Designing a minibinder against lumazine synthase

The target is 6,7-dimethyl-8-ribityllumazine synthase from Legionellales: MSNQNSVLVISSAYYATLAKKHLQQCEQFLQHSGLTYDIEHVKAGAYELPAVLLQFEKHRPYRGYLLLGLVLEGSTDHYQFIWQHLKECFIQFTLQGKFFGNAIVTASTHALLTERVEQGHRAKEAVEALNYLLNLNAKIKL

The starting design is a helical minibinder of 69 residues: SPSREEIRRSPEFRALLRRFRSADRRHLRSGGGADAFRLASRADEAYHRVLAYLKSLGPKDPHRLIASS

In silico complex, binder last:
């Protein structure tokens, strides 16, 4: 009988103190939903999260992934470049049938970024959406 | 407990806020370069020191107090 957890949490450590808090909140929501999970700590920013997901898909795939990142909207060009990359990756993952939750928080200032993480809305919504997707096949087969 | 204006004028708050603003500027100026990860972590740590100071004093909406100062 397999003991593998269902979800891989891929957690960027960019903004280390705030990332730790964001992860703790995501863990609480995962536990509340009854989802089992492992954590991959990524020593890079949000830009690298899709690459980490693909490495696990090649070598030890999970049923679903939760992507945690924190992005400060610095210059418009820098922010848009990061987001365009992430959006393209997410489109491809969706079309390939991968289940993932988007727990990436963005804000224009560090203060707003911290406040949004503390509110926990992005974390809650990402976990709830991933949980829905993971259970959708069973619901459809009924 | 001190008023929001007393906090804004306090030397402790001003020193912590200057450290955060300096660290934040260094991170933003790095443009995602080789030091960006370390600079982001320093700015984040500095912001949380401002928050810890304010939390010890108990004002409402500490994030807005920081932003308006």
């Amino acid at each position: 009988m397999s003991n593998q957890n269902s979800v891989l949490v891929i957690s960027s450590a960019y903004y280390a103190t705030l990332a730790k808090k964001h992860l703790q909140q995501c863990e609480q929501f995962l536990q509340h939903s009854g989802l089992t999970y492992d954590i991959e700590h990524v020593k890079a920013g949000a830009y690298e999260l899709p690459a980490v997901l693909l490495q696990f898909e090649k070598h030890r795939p999970y049923r679903g992934y939760l992507l945690l990142g924190l992005v400060l909207e610095g210059s418009t060009d820098h922010y848009q470049f990061i987001w365009q990359h992430l959006k393209e990756c997410f489109i491809q993952f969706t079309l390939q049938g991968k289940f993932f939750g988007n727990a990436i928080v963005t804000a224009s200032t560090h203060a707003l970024l911290t406040e949004r993480v503390e509110q926990g809305h992005r974390a809650k919504e990402a976990v709830e959406a991933l949980n829905y997707l993971l259970n959708l096949n069973a619901k459809i087969k009924l | 407990s001190p008023s929001r204006e007393e906090i804004r004028r306090s030397p402790e708050f001003r020193a912590l806020l200057r450290r955060f603003r300096s660290a934040d500027r260094r991170h933003l100026r790095s443009g995602g370069g080789a030091d960006a990860f370390r600079l982001a972590s320093r700015a984040d740590e500095a912001y949380h020191r401002v928050l810890a100071y304010l939390k010890s004093l108990g004002p409402k909406d500490p994030h807005r107090l920081i932003a308006s100062s």

The site on the target has a loop portion, made of Ala13, Tyr14, Tyr15, Lys43 and Ala44, and a helical portion, made of Ala16, Thr17, Leu18, Lys21, His110, Ala111, Thr114, Glu115 and Glu118. The binder lays its third helix across both, with the second and fourth helices contributing from the sides. All structures and binding effects here are computed, and only experiments could confirm them.

Each mutant is built on the best design so far and compared with it. Substitutions are always in the binder.

We begin with Y47V. Binder Tyr47, in the third helix, rests against the target's His110, Ala111 and Thr114. The substitution is predicted to diminish binding greatly. No reliable bound structure emerges, so the new contacts are unknown. A short, branched valine probably cannot cover the surface that the ring spans.

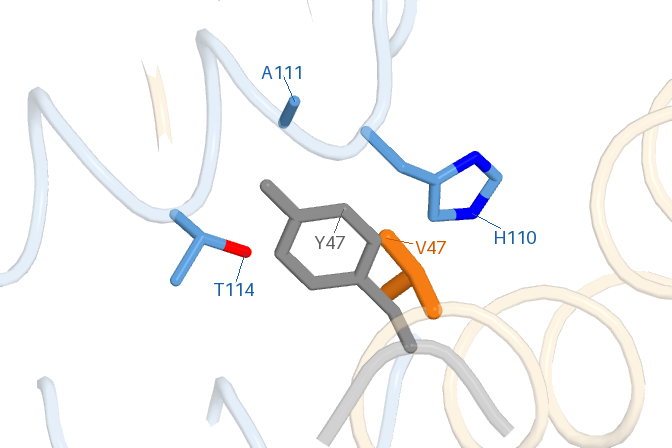
The Y47V site near target His110, Ala111 and Thr114, with the old side chain in gray, the new one in orange and target residues in blue. Here and below, any dashes link polar atoms that lie close in one sampled model; a bond that most other predictions lack is treated as absent in the text.

The next mutant combines D24S and L51V. Asp24, in the binder's second helix, grazes target Leu72 and His110, while Leu51, in the third, grazes Thr114 and Glu118. Together they are predicted to diminish binding, and the model cannot place the binder with confidence. Both side chains become shorter, but the pair does not tell us which change matters.

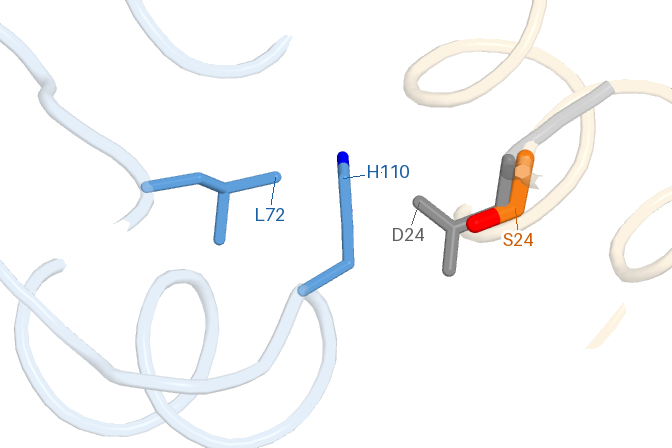
D24S beside target Leu72 and His110.

R64K changes an arginine in the fourth helix that has no lasting contact with the target. Predicted binding stays about the same. Lysine makes no lasting contact either, although binder Asp44 stops packing against target Leu18. Exchanging positive residues outside the interface seems to matter little, and the starting design remains our reference.

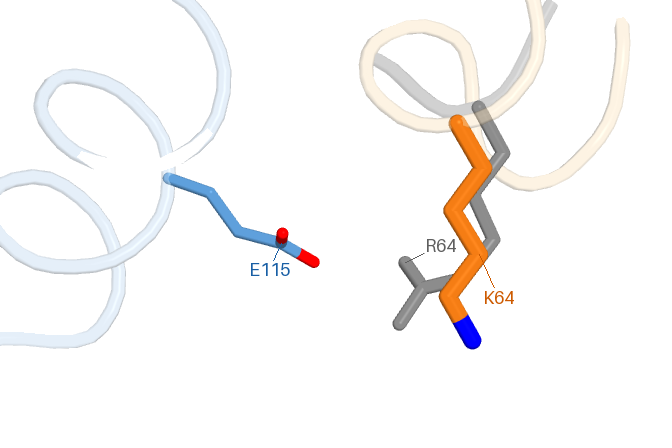
R64K with target Glu115.

Now consider L28N with H48Q. Leu28, in the second helix, brushes target Leu72 and Gly74, and His48, in the third, packs against Thr17 and Leu18. This mutant is predicted to boost binding and becomes the best design so far. Asn28 has no steady partner. Gln48 still touches Thr17 and hydrogen bonds to target Lys21 and Thr114, plausibly because its flexible amide can both accept and donate.

Elsewhere, binder Asp24 gains a hydrogen bond to His110, and binder Ser41 gains one to the Ala16 backbone. The backbone bond from binder Ala36 to Tyr14 is lost, as is the packing of Asp44 against His110. Neither substitution can be credited alone, and both are carried forward.

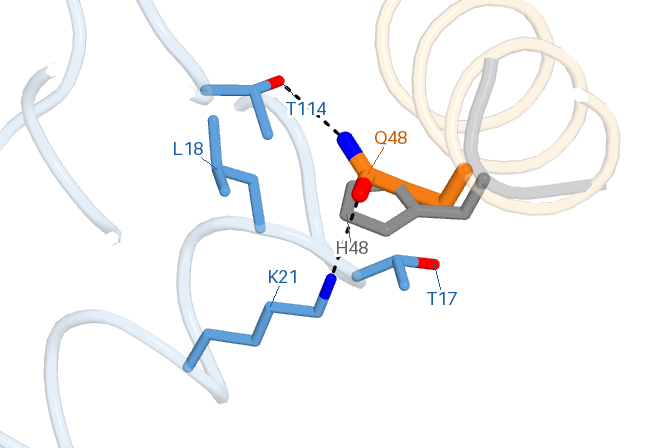
H48Q among target Thr17, Leu18, Lys21 and Thr114.

K55Y replaces a third-helix lysine that forms a salt bridge with target Glu118. The change is predicted to diminish binding. Tyrosine hydrogen bonds to the same glutamate, and binder Asp61 no longer sits near the similarly charged Glu115 of the target. Even with that possible repulsion relieved, a neutral hydroxyl appears to be a poor trade for a positive charge.

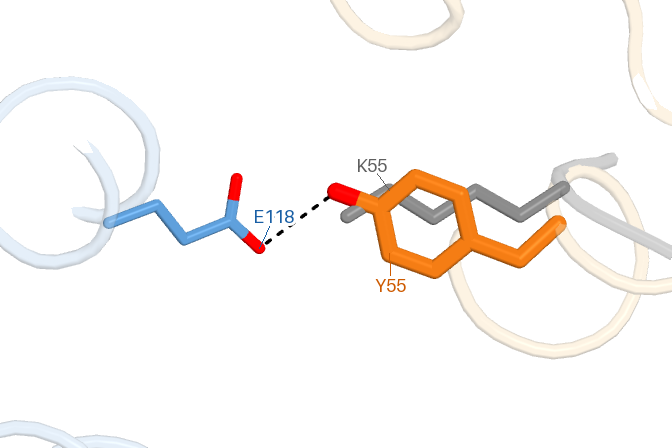
K55Y opposite target Glu118.

F37Y and S41I both fall in the third helix. Phe37 packs against target Ala13, Tyr14, Lys43 and Ala44, and Ser41 hydrogen bonds to the Ala16 backbone. The pair is predicted to diminish binding sharply, leaving no dependable model of the complex. Isoleucine's side chain cannot hydrogen bond, and tyrosine's added hydroxyl may crowd the loops. Either could be responsible.

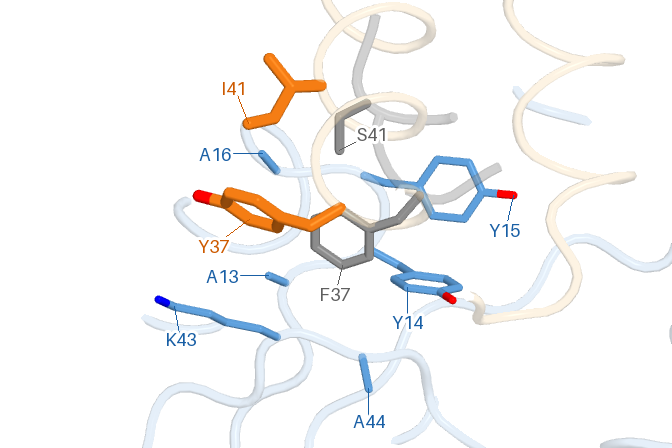
F37Y and S41I with target Ala13 through Ala16, Lys43 and Ala44.

Next, F20M is paired with D44R. Phe20, in the second helix, leans on target His110. Asp44, in the third, packs against Tyr15, Thr17 and Leu18 and hydrogen bonds to the backbone of the latter two. Binding is predicted to diminish greatly, and the binder's placement becomes uncertain. Backbone NH groups at the start of a helix suit a carboxylate, whereas arginine is long, positive and a donor itself. That is a plausible cause, but the loss of the Phe20 ring may also contribute.

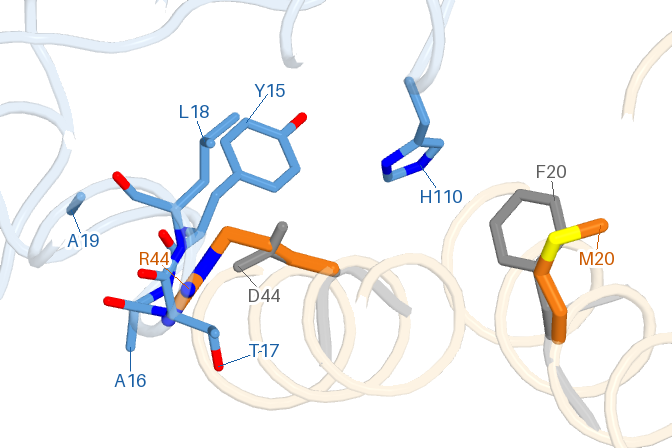
D44R and F20M, laid onto the earlier design's pose, with target Tyr15 through Ala19 and His110.

F20V with F37W alters two phenylalanines, one against target His110 and the other against Ala13, Tyr14, Lys43 and Ala44. This combination is predicted to diminish binding severely and gives no convincing bound arrangement. Valine may be too short and tryptophan too bulky, though their effects cannot be separated.

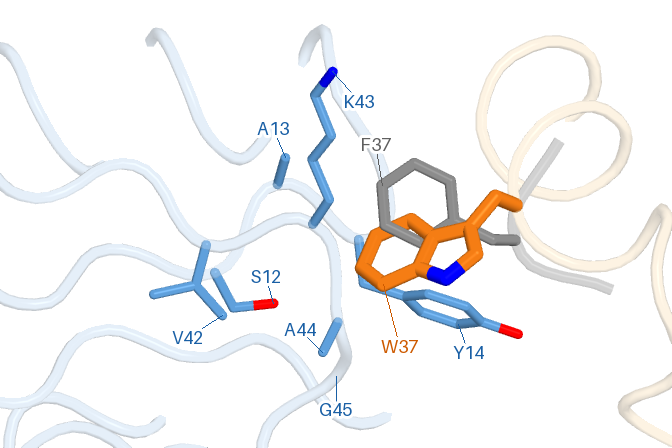
F37W near target Ser12 through Tyr14 and Val42 through Gly45.

F20T changes only the phenylalanine that rests on target His110. It is predicted to diminish binding greatly, again without a trustworthy complex. Position 20 therefore matters in its own right, and this raises the possibility that it contributed to the two preceding losses. The phenyl ring may both cover the histidine and support the binder's own helix packing.

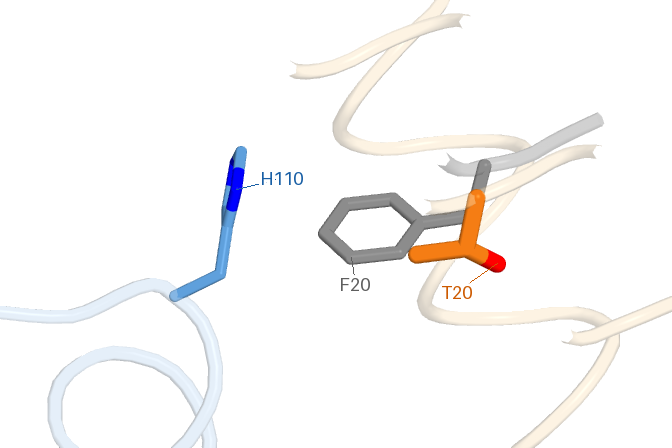
F20T beside target His110.

Q48P replaces the glutamine that touches target Thr17 and hydrogen bonds to Lys21 and Thr114. Here the prediction is for greatly diminished binding, with no settled position for the binder. Proline cannot make those side-chain bonds, and its lack of a backbone NH probably disrupts the helix that carries most of the interface.

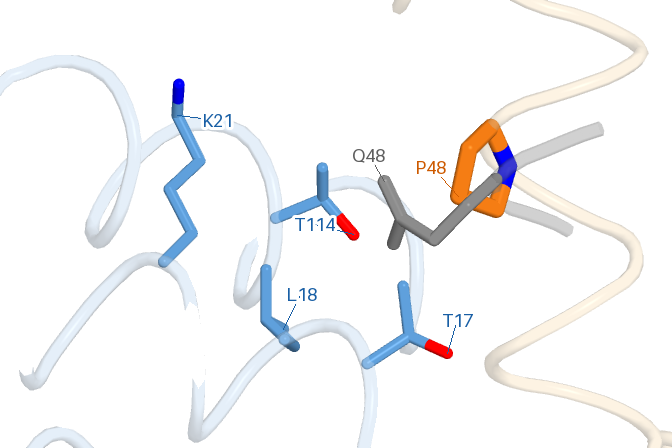
Q48P with target Thr17, Leu18, Lys21 and Thr114.

In L51Y, the residue replaced is the leucine in light contact with target Thr114 and Glu118. The substitution is predicted to leave binding essentially unchanged. Tyr51 packs against both residues and hydrogen bonds to Glu118, and binder His63 picks up a contact with Ala111. However, His63 loses its own bond to Glu118, and Asp24 loses its bond to His110. The gains and losses may cancel, and Leu51 is retained.

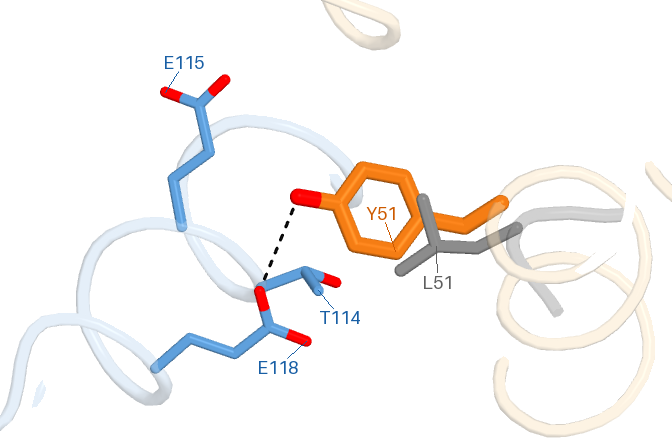
L51Y facing target Thr114, Glu115 and Glu118.

D24S now appears alone, in a design where Asp24 hydrogen bonds to target His110. It is predicted to diminish binding. Serine makes no persistent contact, presumably because it is too short to reach the histidine. This agrees with the earlier double mutant containing D24S, although Asp24 only grazed the target in the starting design.

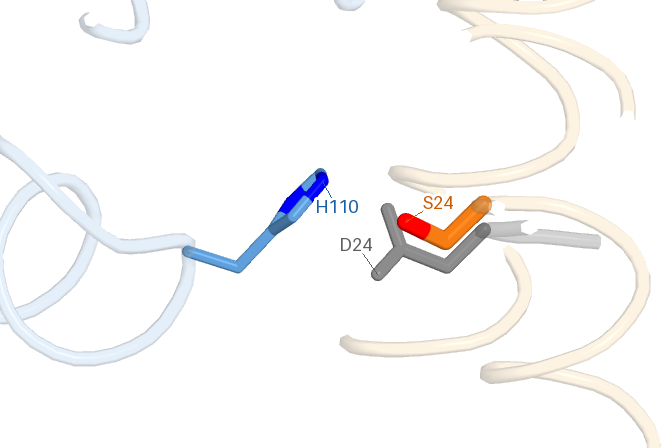
D24S opposite target His110.

S41N changes the serine that hydrogen bonds to the backbone of target Ala16. The substitution is predicted to boost binding, and it joins L28N and H48Q in the best design so far. Asn41 bonds to the backbone of Ala13, Tyr15 and Ala16 and also packs against Ala16. With more reach than serine, and both a donor and an acceptor, the amide seems well matched to exposed backbone. The isoleucine tried earlier offers no such groups.

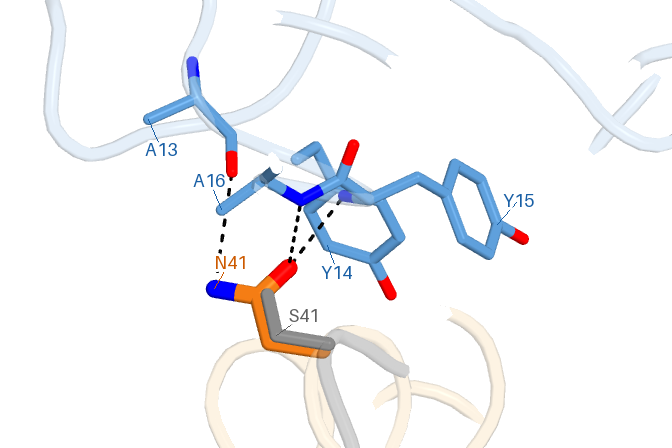
S41N alongside target Ala13, Tyr14, Tyr15 and Ala16.

F37M replaces the ring lying against target Ala13, Tyr14, Lys43 and Ala44. Methionine is predicted to boost binding, so it too is carried forward. It keeps the contacts with Ala13, Tyr14 and Lys43 but leaves Ala44, while binder Asn41 loses its bond to Ala13. These contacts do not explain the gain. A slim, flexible side chain may fit the loops more comfortably, which would be consistent with the poor predictions for the double mutants carrying tyrosine or tryptophan here.

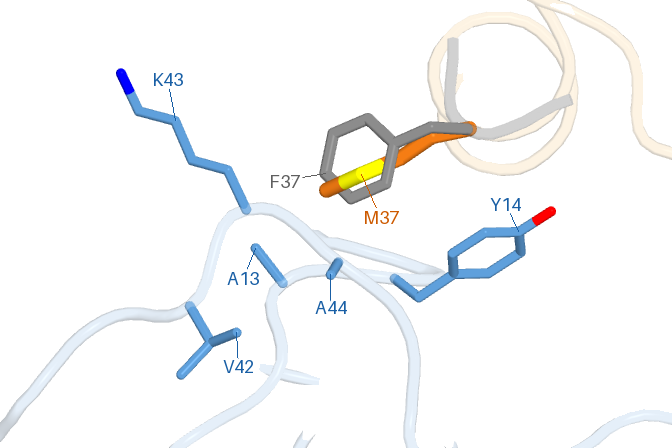
F37M with target Ala13, Tyr14, Val42, Lys43 and Ala44.

A40L replaces a third-helix alanine whose methyl group sits against target Tyr14 and Tyr15. This mutant is predicted to diminish binding greatly, and its bound position is unresolved. The helix probably approaches the two tyrosines too closely to accommodate leucine comfortably.

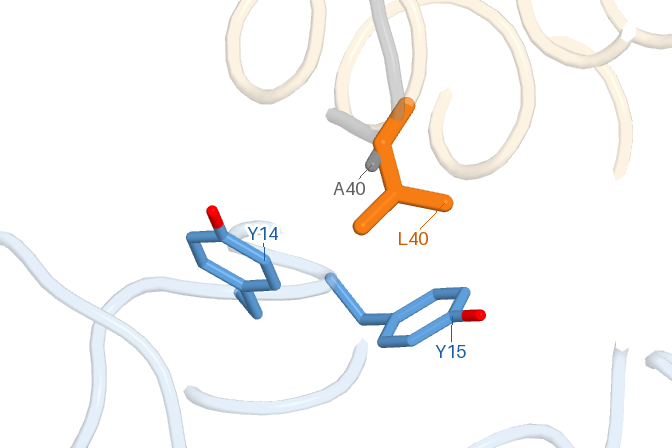
A40L next to target Tyr14 and Tyr15.

Another mutant joins F20Y to A40L, changing the binder's contact with target His110 as well as that with Tyr14 and Tyr15. The pair is predicted to diminish binding by a large margin. This time a complex can be examined: Leu40 packs against both tyrosines, while Tyr20 only skims His110. Binder Asn41 regains its bond to Ala13, and Asp44 now packs against and bonds to His110. Meanwhile Asp24 loses its bond to His110, and binder His27 leaves Tyr15.

Leucine may fit only by shifting its neighbors. Because A40L alone already carries a large predicted penalty, the effect of F20Y remains unclear.

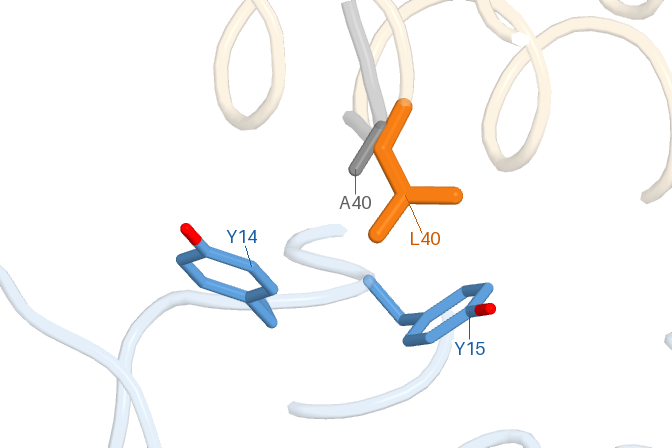
A40L in the double mutant, with target Tyr14 and Tyr15.

The best design overall carries L28N, F37M, S41N and H48Q. Its interface is modelled with confidence, and it is predicted to bind far better than the starting design.

Its sequence is: SPSREEIRRSPEFRALLRRFRSADRRHNRSGGGADAMRLANRADEAYQRVLAYLKSLGPKDPHRLIASS

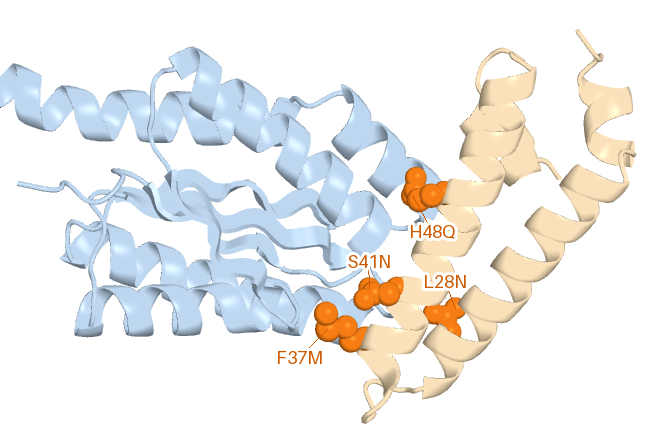
The final complex, with the target in pale blue, the binder in pale orange and the side chains that differ from the start as orange spheres.

For this target, the predictions favor an unbroken third helix with side chains sized closely to the surface. Against the target's loops, that means a flexible hydrophobic methionine at binder position 37 and a small alanine at 40. Along the backbone from target Tyr15 to Leu18, it means short hydrogen-bonding groups, Asn41 and Asp44. Binder Gln48, introduced together with Asn28, bridges target Lys21 and Thr114.

Around target His110, the predictions favor the binder's aromatic Phe20 and Tyr47, with Asp24 as a polar partner. Target Glu118 is best met by the positive charge of binder Lys55, with a further hydrogen bond from His63. Position 51 tolerates tyrosine and position 64 tolerates lysine, without predicted benefit. The changes to avoid are small side chains at 20, 24 or 47, extra bulk at 40, proline at 48 and loss of the charge at 55. Larger rings at 37, isoleucine at 41 and arginine at 44 also look unfavorable, though that evidence comes only from double mutants.